User: The target is the universal stress protein UspA-like protein from Salinarchaeum: MSYLVPFDDSPLSRTALRRAGEFGRVMDERVVALVVVPPSTDYAREKGWIDPGEPYDADRIERGLRAAAREIAPDAEVRVETTEETDYRASMTTDVVRRIRQVAGDLEASVLFIGTANAGSVVTPVASVGSPVSDDPQYDVHLVRHADEDLAD
The starting nanobody, numbered sequentially along its chain, is: DVQLVESGGGLVQPGGSLRLSCAASGRTSSINAMGWFRQAPGKAREFVVAIWNDGDILDAVSLEGRFTISRDNAKNTVYLQINSLRPEDTAVYYCASIVRLREDDPSPEGLELYWGQGTLVTVSS

Predicted starting complex, target first:
Amino acid sequence: MSYLVPFDDSPLSRTALRRAGEFGRVMDERVVALVVVPPSTDYAREKGWIDPGEPYDADRIERGLRAAAREIAPDAEVRVETTEETDYRASMTTDVVRRIRQVAGDLEASVLFIGTANAGSVVTPVASVGSPVSDDPQYDVHLVRHADEDLAD
Amino acid sequence: DVQLVESGGGLVQPGGSLRLSCAASGRTSSINAMGWFRQAPGKAREFVVAIWNDGDILDAVSLEGRFTISRDNAKNTVYLQINSLRPEDTAVYYCASIVRLREDDPSPEGLELYWGQGTLVTVSS
């Protein structure tokens, strides 16, 4: 079983990762930080991963996000994924959400720790459903609504 | 050190409700989160619900929202409201706290889990 943390280096995602690392330690659970890097300069700029005018460089972005995640939760596994466009009508955010849900299912994650700013708005908490469905992932959701003060930019 | 004292357990009928309390004392400013676990006879201890200092909650999906945690910061007390009680909810309910022992050590090794002594909830007709 594992805890899954969608991580984009926002203050809420940093807080979610810290809590997952802390709770995972006391519960003896594996923690996976999931970094989704779509092939989009606009997306990377909106996330603050690159400065205005800086060219898109997926390897540099990935290295920076891996380093940020490991600084917060040194024992966490960092998993980096990209997206692919499978529906010309889908937004980049929709593709990122799809990838997160796929990874959660593949890992059979027990808890998702989600910040509410960007990643949380695209992932529906499962805890409100009340009944398991055989083809839906069955995991608890910790929805982080308040960033720790020392993790705010 | 943090000390945790549970109260409010007892005998209830199926379908009833019960409210448990857990008062924390000692180094309460070092508490990051508080929560509830339970252990049925012959079973492993299982997670029920936790609340962080800012009010954010993690609860177990398998409990179907019947368990609600709240916190009174002025009293350093967390409460567990248990509704629609079932015989399988019979267990010893334990309060737990996650405490950071050193403010200058942000690592997970700086954390310690403290337990109360438990309060028995029995659900029977």

Reply: Every structure and every effect on binding here comes from computation, not from an experiment.

User: What does Asp56Arg do in the binder's CDR2?

Reply: Computed binding goes down sharply. Asp56 forms a salt bridge with the target's Arg19 and hydrogen bonds to His146 and the backbone of Arg145. With arginine, no reliable complex emerges, probably because a positive charge faces an already basic patch. The starting design remains the template for further edits.

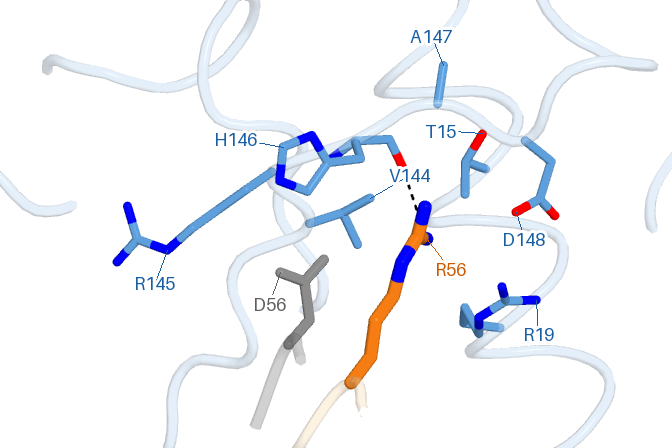
Asp56Arg near the target's Arg19, Arg145 and His146, with the old side chain gray, the new one orange and target residues blue. The close-ups each come from a single predicted structure, whose polar contacts are dashed; the text counts only contacts that most of the models share.

User: How about Glu109Arg, in CDR3?

Reply: Predicted binding is stronger. Glu109 sits close to Asp75 in a target loop, putting like charges together, whereas Arg109 makes a salt bridge with it. Turning repulsion into attraction likely outweighs the loss of binder Val61's packing against target Asp140. This candidate becomes the template.

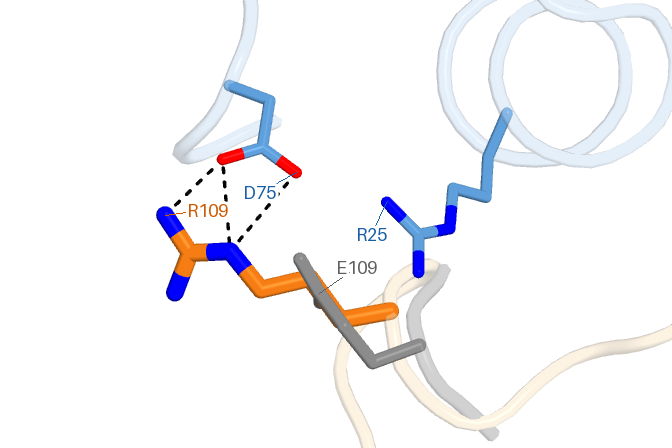
Glu109Arg beside the target's Arg25 and Asp75.

User: What happens with Asp59Asn/Leu111Met?

Reply: The pair gives a better predicted binder, and both edits are kept. In CDR2, Asp59 has a backbone hydrogen bond with target Leu143 and a salt bridge with Arg145; Asn59 gives these up and only grazes Asp140. In CDR3, Met111 rests against the target's Glu22 as leucine does, and adds a backbone hydrogen bond to Arg25. Nearby, binder Asn32 gains a hydrogen bond to Glu22. This candidate alone cannot show which edit helps.

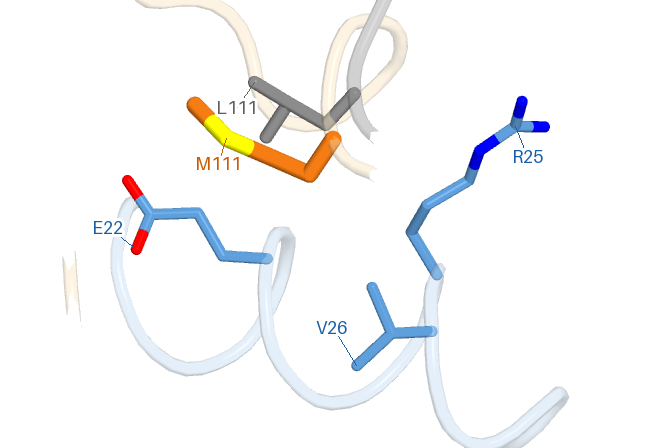
Leu111Met with the target's Glu22, Arg25 and Val26.

User: And Asp56Ser/Leu58Arg, both in CDR2?

Reply: This candidate is far inferior by the score, with no dependable binding pose. In the template, Asp56 pairs with the target's Arg19 and Arg145, while Leu58 nestles against its Phe23, Val111, Asp140 and His142. Burying arginine in that largely hydrophobic spot is plausibly costly, though the two edits are not separated here.

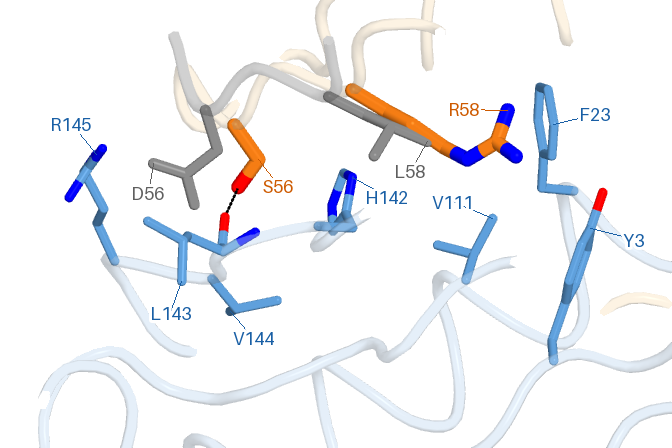
Asp56Ser/Leu58Arg near the target's Phe23, Val111, His142 and Arg145.

User: What about Asp54Tyr/Leu58His?

Reply: Predicted binding is much weaker, and the nanobody cannot be placed with confidence. Tyrosine cannot reproduce the salt bridge from Asp54, also in CDR2, to target Arg19. Histidine puts a polar ring where leucine meets the target's Phe23 and Val111. Either change could be responsible, and neither is kept.

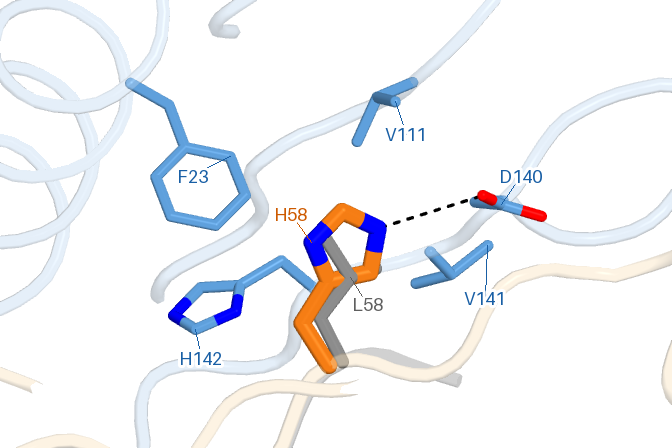
Leu58His among the target's Phe23, Val111, Asp140 and His142.

User: How does Trp52Glu fare?

Reply: It is predicted to weaken binding greatly. Trp52, in CDR2, lies against Arg19 and Phe23 on a target helix and His142 on a strand. Glutamate might seem a partner for Arg19, but the variant has no convincing pose. The broad indole surface apparently matters more than a possible charge pair.

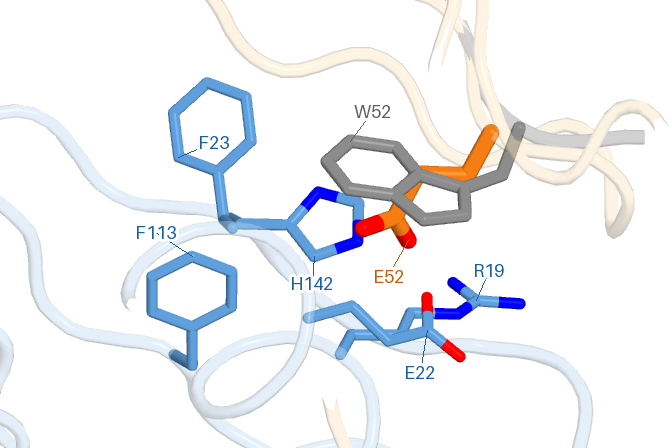
Trp52Glu, with the variant laid onto the earlier design's pose, near the target's Arg19, Phe23 and His142.

User: What does Arg109Tyr do?

Reply: Computed binding goes down a long way. Arg109 has a salt bridge with target Asp75, a backbone hydrogen bond to Arg25 and contact with Pro74. Tyr109 leans on Arg25 and Asp75 and hydrogen bonds to the latter, but a neutral hydroxyl seems a poor substitute for the charge. The template keeps arginine.

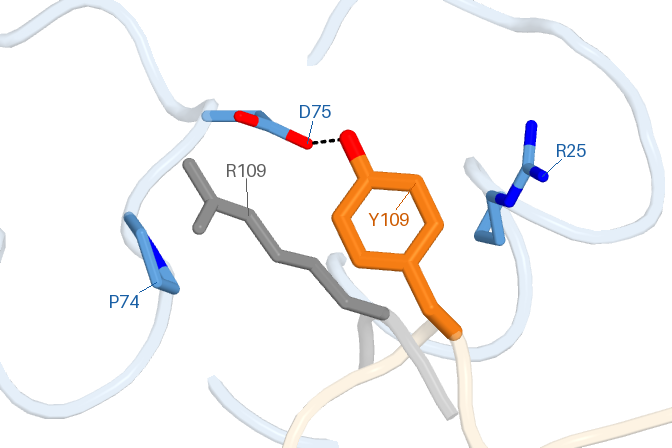
Arg109Tyr with the target's Arg25, Pro74 and Asp75.

User: What about Asp56Glu?

Reply: That candidate is superior by the score and becomes the template. Glu56 retains the salt bridge to target Arg145 and packs against it and Leu143, while giving up aspartate's bridge to Arg19 and its hydrogen bonds. The extra methylene may let the side chain lie along the target while still presenting its charge.

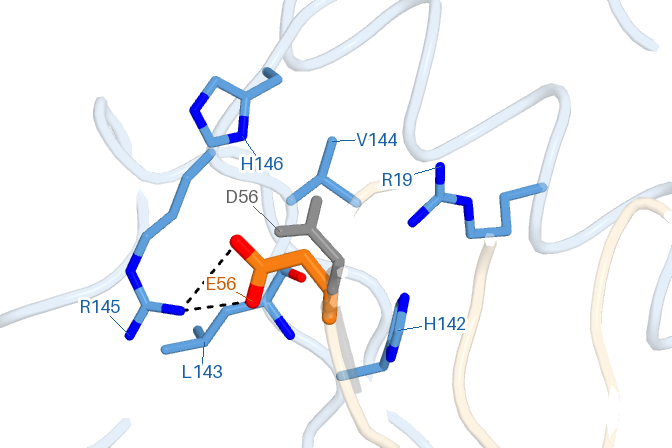
Asp56Glu near the target's Arg19, Leu143, Arg145 and His146.

User: And Glu56Val/Arg109Phe?

Reply: This is a much poorer predicted binder, without a trustworthy pose. The edits remove the salt bridges to target Arg145 and Asp75, respectively, leaving nonpolar side chains to face charged ones. The result with tyrosine suggests that losing Arg109 could be enough, so valine's own effect is unknown.

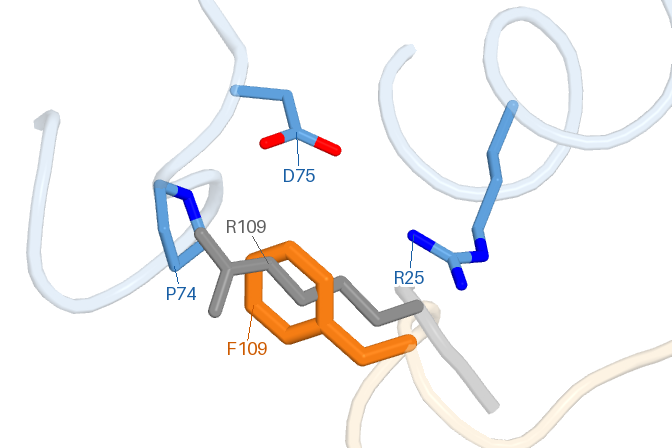
Arg109Phe beside the target's Arg25, Pro74 and Asp75.

User: What does Ile57Val change in CDR2?

Reply: Predicted binding is essentially unchanged. Both residues hydrogen bond to target His142 through their backbone, which probably explains why trimming the side chain matters so little. Isoleucine stays in the template.

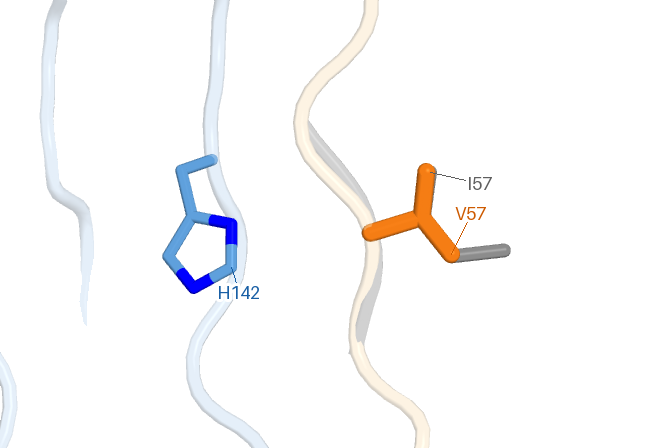
Ile57Val next to the target's His142.

User: How about Trp52Tyr/Arg109Tyr?

Reply: Computed binding goes down steeply, and no credible complex is predicted. Tyrosine offers a smaller ring than tryptophan to the target's Arg19, Phe23 and His142, and at 109 it removes the charge facing Asp75. Since Arg109Tyr is damaging alone, this says little about whether position 52 accepts tyrosine.

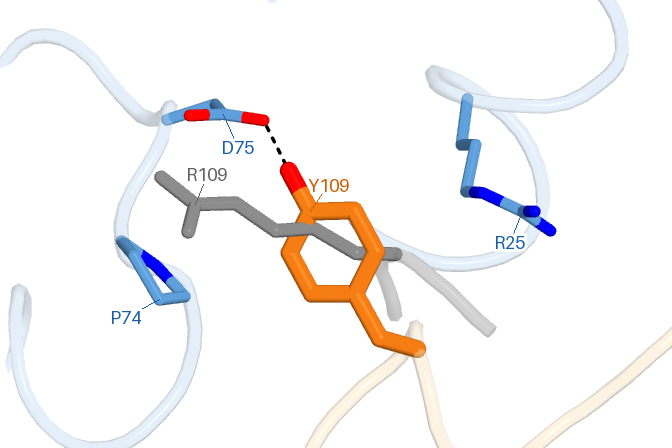
Arg109Tyr near the target's Arg25, Pro74 and Asp75.

User: What happens with Leu58Tyr?

Reply: It is predicted to weaken binding considerably. Tyr58 still meets the target's Phe23 and His142, but loses leucine's contacts with Val111 and Asp140. Its neighbours suffer too: binder Trp52 comes off His142, Glu56 loses Arg145, and Asp54 ends up near the like-charged target Asp148. The larger ring appears to fit poorly and unsettle CDR2, so leucine stays.

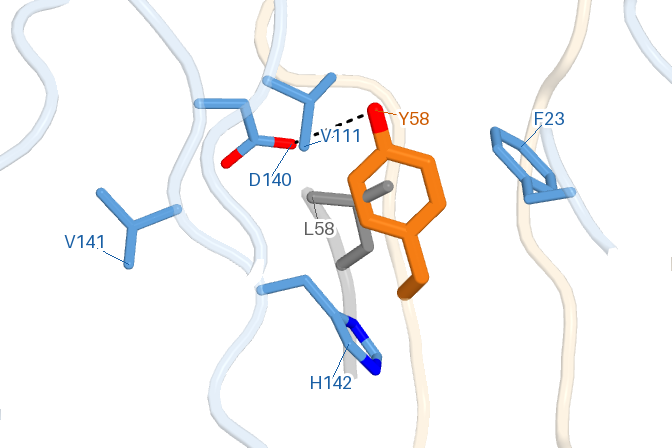
Leu58Tyr among the target's Phe23, Val111, Asp140 and His142.

User: And Glu112Gln, in CDR3?

Reply: Predicted binding is weaker, so the edit is dropped. Glutamate and glutamine both merely brush the target's Val26, and the contacts do not explain the difference.

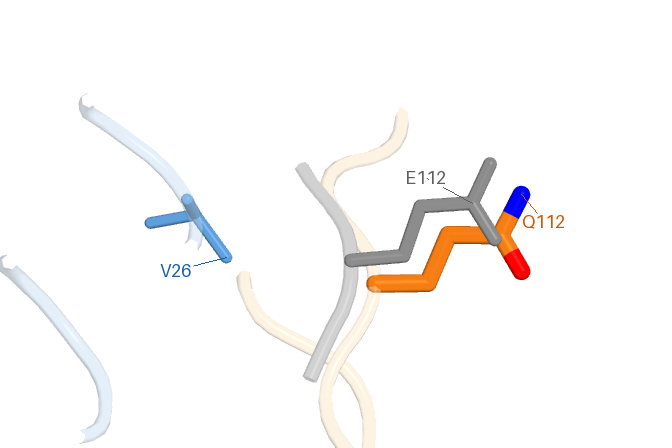
Glu112Gln beside the target's Val26.

User: What about Glu56Ser/Ile57Val?

Reply: The candidate is about level by the score, and the template stands. Ser56 loses the salt bridge to target Arg145 but still touches that residue and hydrogen bonds to Arg19 and His142. Val57 keeps its backbone bond to His142, and binder Asp54 gains hydrogen bonds to the backbone of Arg145 and His146. These new bonds may compensate, so position 56 need not be acidic. That also makes Leu58Arg the likelier cause of the drop with Asp56Ser/Leu58Arg.

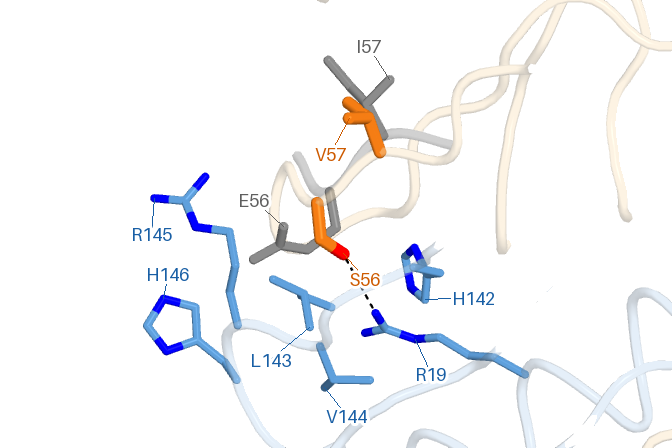
Glu56Ser/Ile57Val near the target's Arg19, His142 and Arg145.

User: What does Met111Leu do?

Reply: Restoring leucine gives a far poorer predicted binder. Both side chains rest on target Glu22, but over in CDR2, Glu56 loses Arg145 and Ile57 loses its hydrogen bond to His142. Flexible, unbranched methionine may let the nanobody settle so that both loops engage. It stays, and the result suggests that it contributes to the gain from Asp59Asn/Leu111Met.

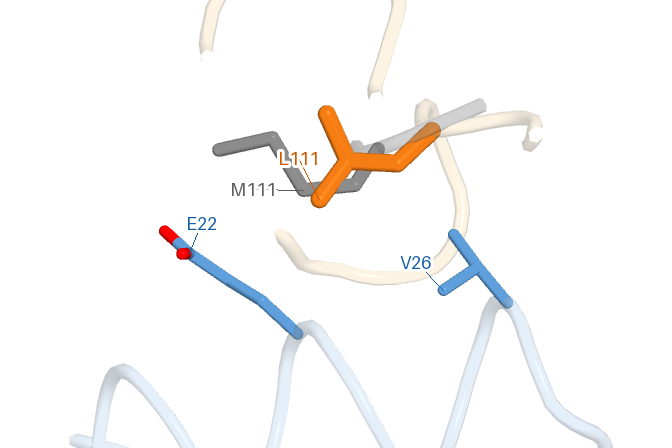
Met111Leu with the target's Glu22 and Val26.

User: How does Leu58Pro fare?

Reply: Computed binding goes down heavily. The nanobody adopts a different pose, with Pro58 against target Asp28 and away from leucine's place by Phe23, Val111 and His142. Proline has less reach and constrains the backbone, which may disturb the neighbouring Ile57's hydrogen bond. The edit is not kept.

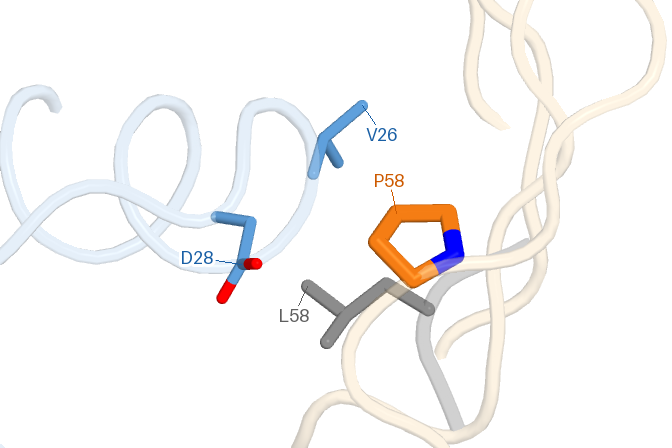
Leu58Pro, with the old binder laid onto the new pose, near the target's Val26 and Asp28.

User: Which design comes out best overall?

Reply: The template carrying Asp56Glu/Asp59Asn/Glu109Arg/Leu111Met is a far better predicted binder than the start, and its interface is modelled with confidence.
Its sequence is: DVQLVESGGGLVQPGGSLRLSCAASGRTSSINAMGWFRQAPGKAREFVVAIWNDGEILNAVSLEGRFTISRDNAKNTVYLQINSLRPEDTAVYYCASIVRLREDDPSPRGMELYWGQGTLVTVSS

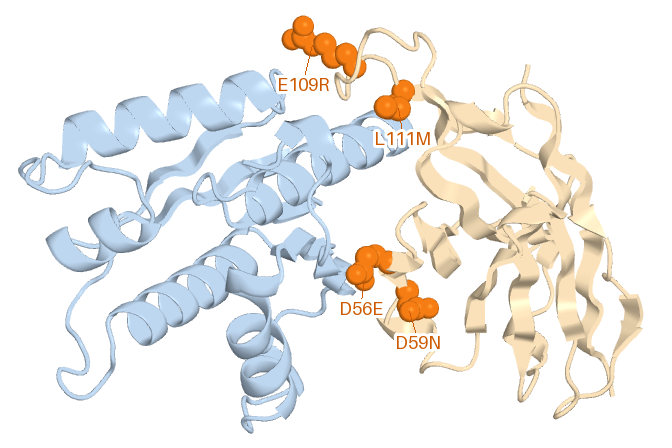
The whole final complex, with the target pale blue, the binder pale orange and side chains that differ from the start as orange spheres.

User: What does this target want from a binder?

Reply: The predictions favor a snug hydrophobic core around the target's Phe23 and His142, with a broad aromatic at binder position 52, tryptophan here, and a medium aliphatic, leucine, at 58. Binder Phe37, Phe47, Ile98 and Leu113 extend the coverage across the target helix at Phe23, Val26 and Met27, though they go untested. Position 57 contributes through its backbone and takes isoleucine or valine.

Around that core, the predictions favor matching the local charge. Arg109 suits the target's Asp75, and Asp54 pairs with Arg19. Facing Arg145, position 56 does better with glutamate than aspartate, and hydrogen-bonding serine does about as well alongside Val57. Methionine is preferred to leucine at 111, against target Glu22, while Asn59's separate contribution is unresolved.

The computed results argue against arginine at 56, an acid or tyrosine at 109, glutamate at 52, glutamine at 112, and bulky, polar or backbone-constraining replacements for Leu58.